The target was a bacterial PAS domain-containing protein, possibly a single domain of it. The site considered here spanned a helix, several strands and nearby loops, mixing hydrophobic and charged side chains.

Target sequence: MAQKDVEVILMRQLASYLAMPIFLVDPAGNLLFYNEPAEALLGRRYDETGEMPIEEWSAIFVPVDESGAPFPPEDLPLAVALQKRRAAHRALWIRGFDGEFRRVNTTAFPLEGQGGRHLGAIALFWEGPET

Starting minibinder, 76 residues: SYLKAAVRAFLGLLRNNIRTSRANAAGDPEIAAALDRLEREVSRYLENGDLTVEAALYSAKEFLFLIGEYARRRAQ

Every structure and binding outcome below came from computation rather than measurement. Each trial mutated the current lead, meaning the best binder up to that point.

## Trial 1

The Ala5→Lys/Ala6→Glu/Ala9→Thr variant was predicted to bind less tightly than the starting design. It placed polar side chains on the binder's first helix, but neither design could be positioned reliably on the target, so contacts could not explain the decline.

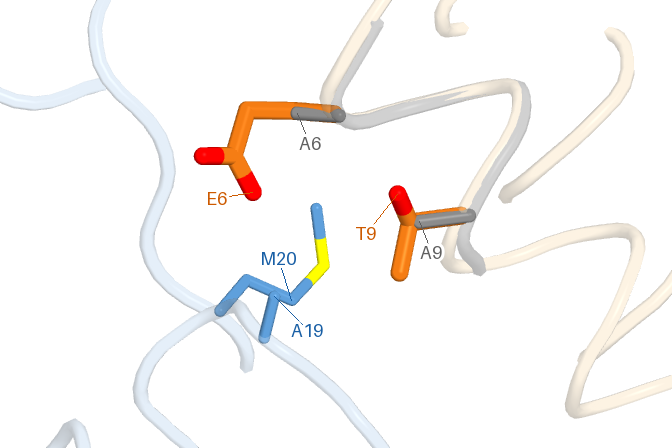
Ala6→Glu and Ala9→Thr near target Ala19 and Met20, with the old binder overlaid on the new pose, old side chains gray, new ones orange and target residues blue. Throughout, dashed lines are the polar contacts of just the one model drawn; only those that persist from model to model count as bonds in the text.

## Trial 2

The computed verdict on Tyr2→Arg/Ala6→Phe was reduced binding. Helix 1 traded a ring for a charge and gained a ring further along, yet its placement remained uncertain. The starting design stayed the current lead.

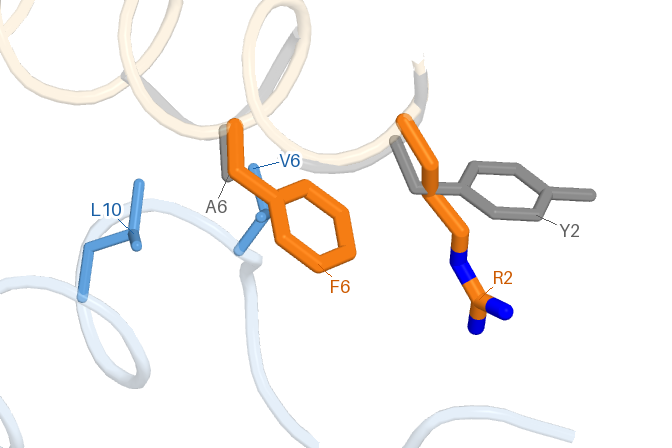
Tyr2→Arg and Ala6→Phe near target Val6 and Leu10, with the old binder overlaid on the new pose.

## Trial 3

Carrying Ala9→Phe/Leu13→Asn/Asn24→Glu, the modelled complex appeared far more stable, and this variant became the current lead. Helix 1 now had a well-defined position. Its Phe9 lay against target Glu7, Met11, Glu112 and Leu119, offering a broad surface that alanine lacks. Binder Asn13 touched target Leu111 and hydrogen-bonded to the Glu112 backbone, which a leucine side chain cannot do, while binder Glu24 formed a salt bridge with target Arg86. Their individual contributions could not be separated.

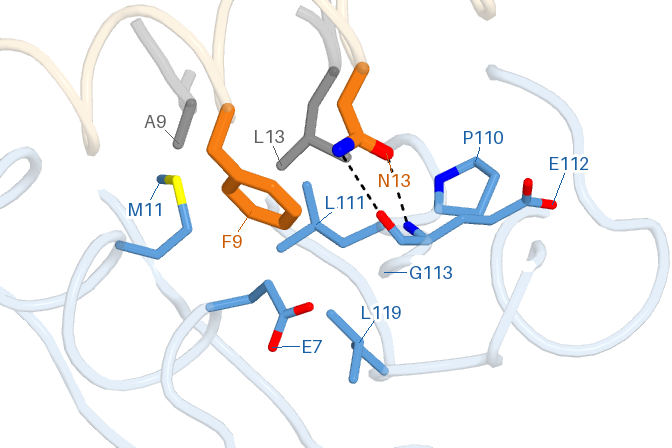
Ala9→Phe and Leu13→Asn with target Glu7, Met11, Leu111, Glu112 and Leu119.

## Trial 4

The Thr20→Arg/Val53→Lys variant was a keeper, predicted to bind better than the current lead. Binder Thr20 had only grazed target Arg86, whereas the longer, positive arginine formed a salt bridge with target Glu112. On helix 3, Val53 had rested on target Tyr17, but lysine merely brushed Tyr17 and Leu18. Binder Leu64 also gained target Trp126, and binder Leu57 loosened from target Leu18. The new charge pair may have outweighed the lost packing.

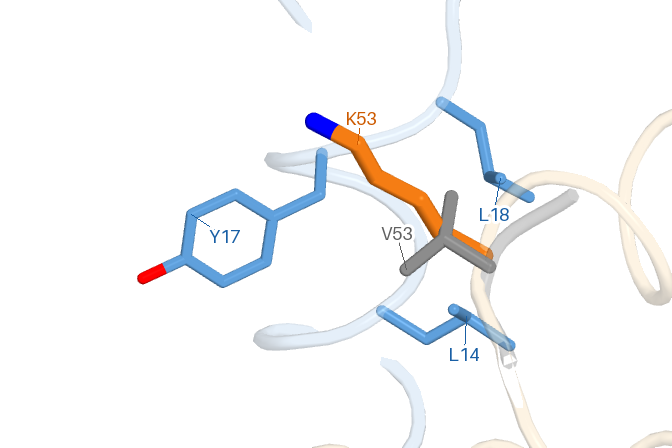
Val53→Lys beside target Leu14, Tyr17 and Leu18.

## Trial 5

The Phe10→Tyr/Asn13→Thr/Leu14→Asp variant was predicted to engage the target far less strongly than the current lead, and had no dependable placement. Binder Phe10 had nestled among target Met11, Leu14 and Phe109, with binder Leu14 also on Phe109. A hydroxyl and a carboxylate probably suited this oily patch poorly, and threonine may have been too short to replace Asn13's hydrogen bond.

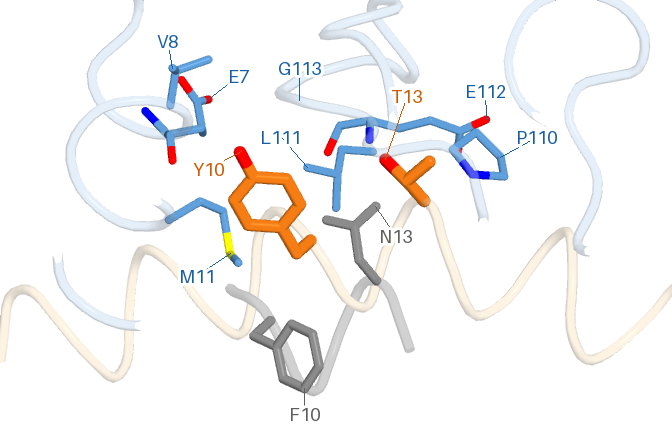
Phe10→Tyr and Asn13→Thr near target Met11, Leu111 and Glu112, with the variant overlaid on the earlier pose.

## Trial 6

Next to the current lead, the Phe9→Tyr/Phe10→Pro/Asn17→Asp variant was predicted to bind far worse, and its position became uncertain. Binder Asn17 had touched target Phe109 and hydrogen-bonded to the Pro110 backbone, but aspartate lacks its donor group. Proline removed a well-packed ring and may have distorted helix 1, while tyrosine made the neighbouring ring more polar.

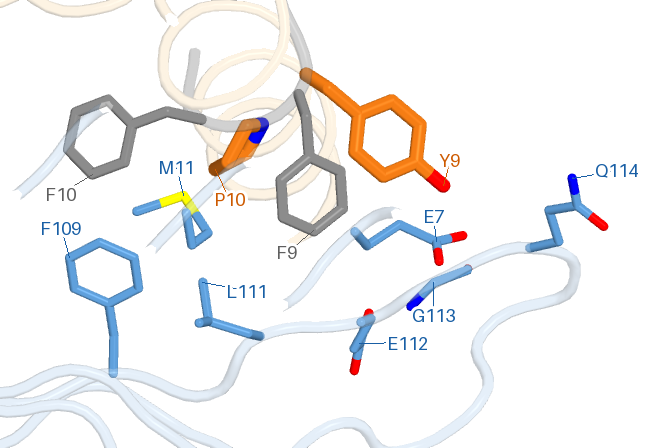
Phe9→Tyr and Phe10→Pro near target Glu7, Met11 and Phe109, with the variant overlaid on the earlier pose.

## Trial 7

The Glu24→Ala/Phe63→Ile variant was expected to bind far less tightly than the current lead. Binder Glu24 had paired with target Arg86, and Phe63 on helix 3 had covered target Ala87 and Phe109. Neither smaller replacement kept a consistent contact, so either loss could have mattered.

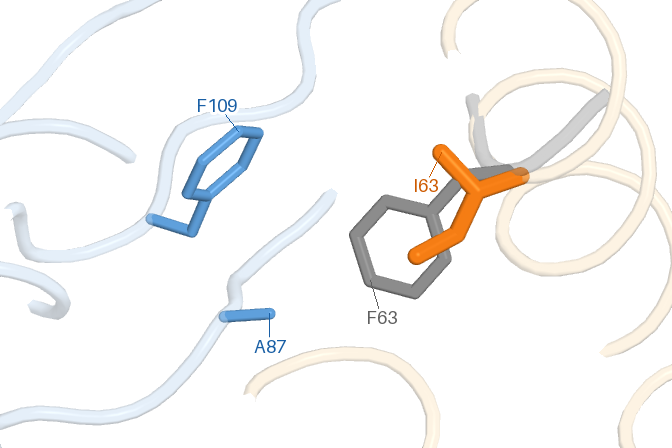
Phe63→Ile beside target Ala87 and Phe109.

## Trial 8

The computed verdict on Leu3→His/Glu24→Leu/Phe65→His was essentially unchanged binding, so the current lead stayed. Binder His3 met target Tyr17 as leucine had, while His65 gave up phenylalanine's contact with target Trp126. Binder Leu24 leaned on target Arg86 without a salt bridge, suggesting that packing might substitute for charge pairing there.

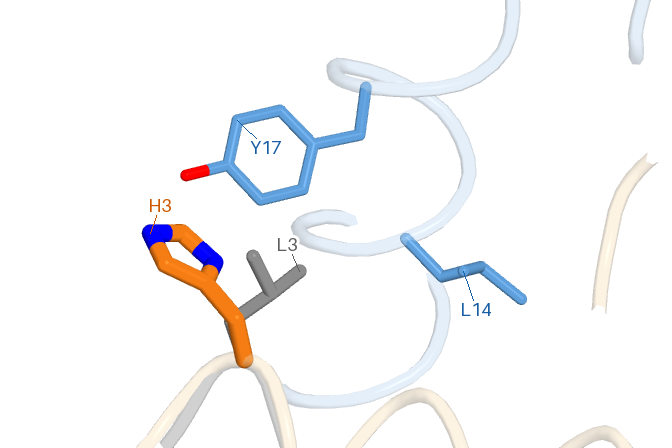
Leu3→His beside target Leu14 and Tyr17.

## Trial 9

With Ala6→Val/Val7→Trp/Asn17→Val, the modelled complex appeared far less stable than the current lead's, and no reliable arrangement emerged. Binder Ala6 had sat against target Leu10, and binder Val7 had skimmed target Leu14. Added bulk may have crowded the target helix, and valine at position 17 could not supply asparagine's hydrogen bond.

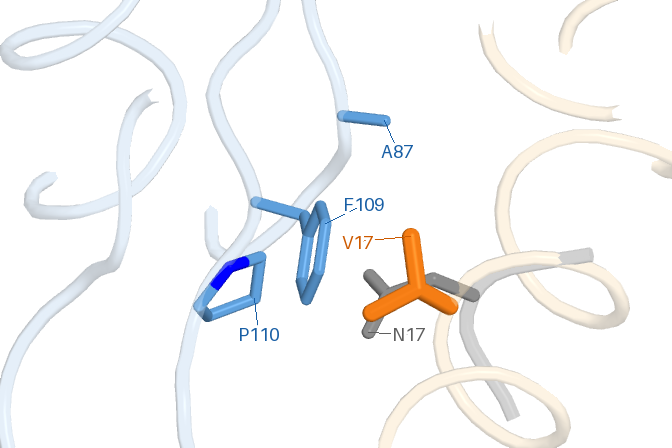
Asn17→Val near target Ala87, Phe109 and Pro110.

## Trial 10

The Asn13→His/Ile67→Ser/Ala71→Lys variant was dropped, with far worse predicted binding. The binder sat differently, its His13 meeting target Gln114 instead of Leu111 and Glu112. On helix 3, Ile67 had contacted target His89 and Thr107, and Ala71 had also touched His89. Their polar replacements found no lasting partner, suggesting that this strand surface preferred nonpolar groups.

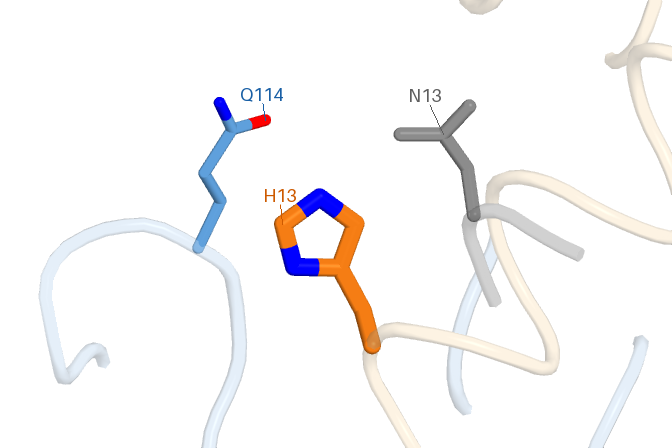
Asn13→His beside target Gln114, with the old binder overlaid on the new pose.

## Trial 11

In the prediction, the Leu14→Met/Phe65→Tyr/Gly68→Leu variant engaged the target far less strongly than the current lead. Methionine scarcely reached target Phe109, where leucine had fitted closely. Binder Tyr65 left target Trp126 and grazed Glu130, while Leu68 pressed on that same glutamate, where glycine had only skimmed target His89. Trading aromatic partners for an acidic one was plausibly unfavorable.

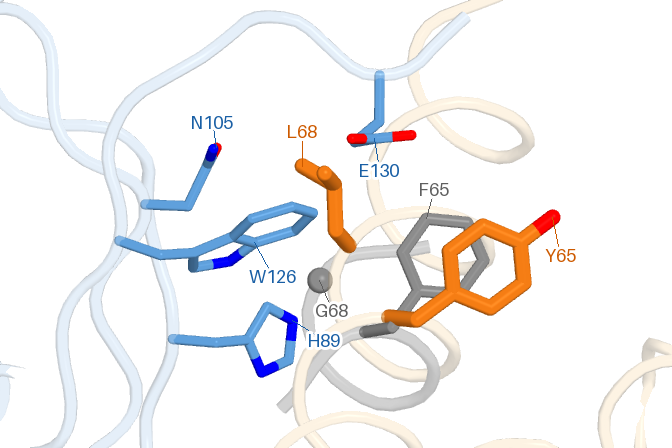
Phe65→Tyr and Gly68→Leu with target His89, Trp126 and Glu130.

## Trial 12

Compared with the current lead, the Phe9→Leu/Arg20→Glu/Leu57→Met variant was predicted to bind far worse. Binder Leu9 kept target Glu7 and Met11 but missed Glu112 and Leu119. Reversing the charge at position 20 exchanged the salt bridge to target Glu112 for simple contact with Arg86, and binder Asn17 lost its hydrogen bond. Closer packing of Met57 on target Leu18, Ala19 and Met20 apparently could not compensate.

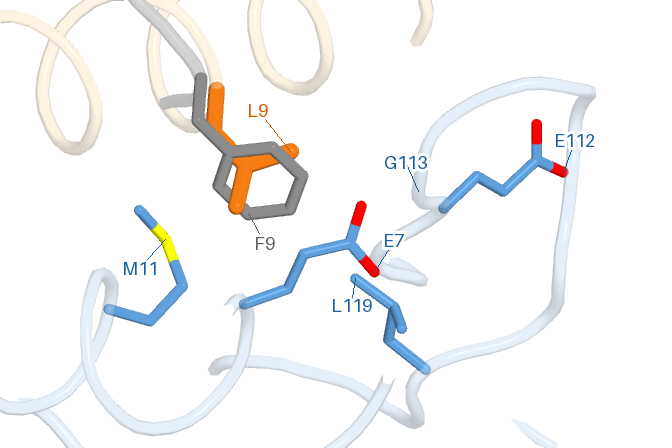
Phe9→Leu with target Glu7, Met11, Glu112 and Leu119.

## Trial 13

The Leu3→Ile/Leu64→Gly/Phe65→Ile variant was predicted to bind more tightly and became the current lead. Binder Ile3 reached target Leu14 as well as Tyr17. Glycine gave up leucine's contacts with target Thr107, Leu124 and Trp126, but its backbone hydrogen-bonded to target His89, and binder Ile65 only brushed Trp126.

Smaller side chains may have let helix 3 settle differently. Binder Leu57 and Ile67 gained target Leu18 and Ala87, respectively, although binder Phe63 lost target Phe109.

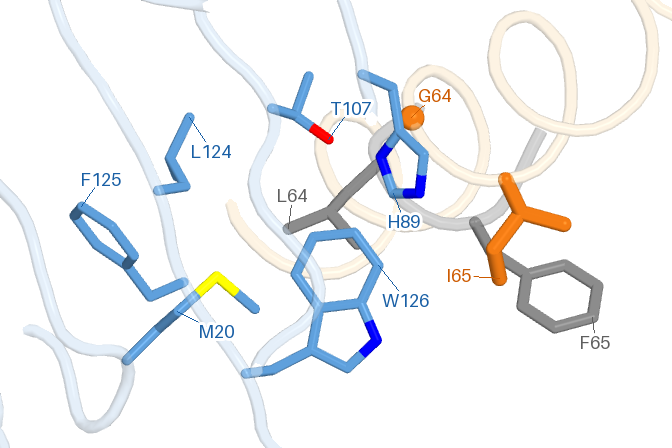
Leu64→Gly and Phe65→Ile with target His89, Thr107, Leu124 and Trp126.

## Trial 14

The computed verdict on Asn13→His/Leu14→Glu/Lys53→Leu was greatly reduced binding. Binder His13 hydrogen-bonded to the target backbone at Pro110 as well as Glu112, and Leu53 added target Leu18 to lysine's contact with Tyr17. However, binder Glu14 abandoned target Phe109, and binder Asn17 lost its hydrogen bond. Those losses probably outweighed the added contacts.

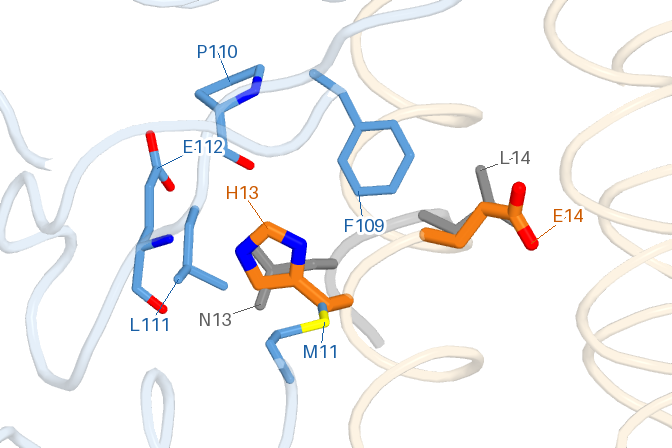
Asn13→His and Leu14→Glu with target Phe109, Pro110, Leu111 and Glu112.

## Trial 15

Carrying Asn17→Phe/Ser21→Asn/Lys61→Leu, the modelled complex appeared far less stable than the current lead's and lacked a trustworthy geometry. Binder Ser21 had been at the edge of contact with target Ala87, and binder Lys61 had lain along target Met20 and Trp126. Phenylalanine could not reproduce Asn17's hydrogen bond, a plausible cause that this trial did not isolate.

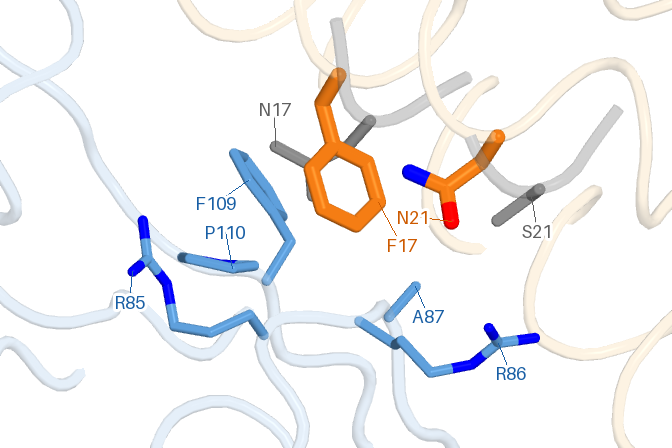
Asn17→Phe and Ser21→Asn near target Arg86, Ala87, Phe109 and Pro110.

## Trial 16

The Ala6→Phe/Lys53→Ile/Gly64→Ala variant brought no clear predicted gain or loss, and was not kept. Binder Phe6 added target Gln13 and Tyr17 to alanine's contacts, Ile53 stayed on that tyrosine, and Ala64 touched target Trp126 while moving its backbone hydrogen bond to target Thr107. Losses may have offset this, as binder Phe9, Phe10 and Lys61 parted from target Glu112, Ile122 and Trp126, respectively.

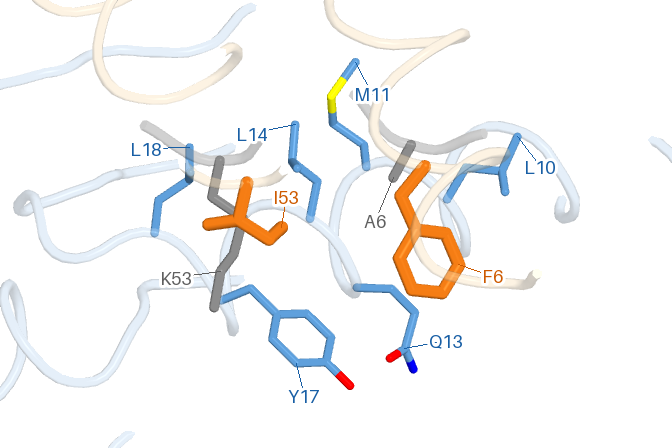
Ala6→Phe and Lys53→Ile with target Leu10, Gln13, Leu14 and Tyr17.

## The resulting design

The best design came from trial 13 and retained the mutations of trials 3 and 4. It was predicted to bind far better than the start, with a well-defined interface.

Final sequence: SYIKAAVRFFLGNLRNNIRRSRAEAAGDPEIAAALDRLEREVSRYLENGDLTKEAALYSAKEFGILIGEYARRRAQ

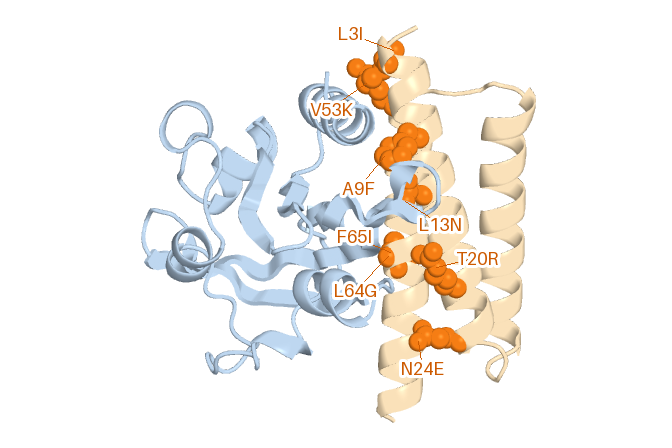
The whole final complex, with the target pale blue, the binder pale orange and side chains that differ from the start as orange spheres.

On binder helix 1, the predictions favored aromatic rings at positions 9 and 10 and leucine at 14, covering the hydrophobic surface around target Met11 and Phe109. They also favored asparagines at 13 and 17 to bond with the target backbone, arginine at 20 opposite target Glu112, and glutamate at 24 opposite target Arg86, although leucine seemed tolerable there.

On helix 3, they favored Leu57 and Lys61 by target Met20, hydrophobic Phe63 and Ile67 by target Ala87, and a small residue at 64. Binder positions 3, 53 and 65 accepted more variety.

Because mutations always came in groups, the warnings remained inferences. The predictions disfavored replacing binder Asn17, putting an acid at 14 or 20, placing proline or a hydroxyl at 10, and shrinking the side chains at 9, 63 or 67.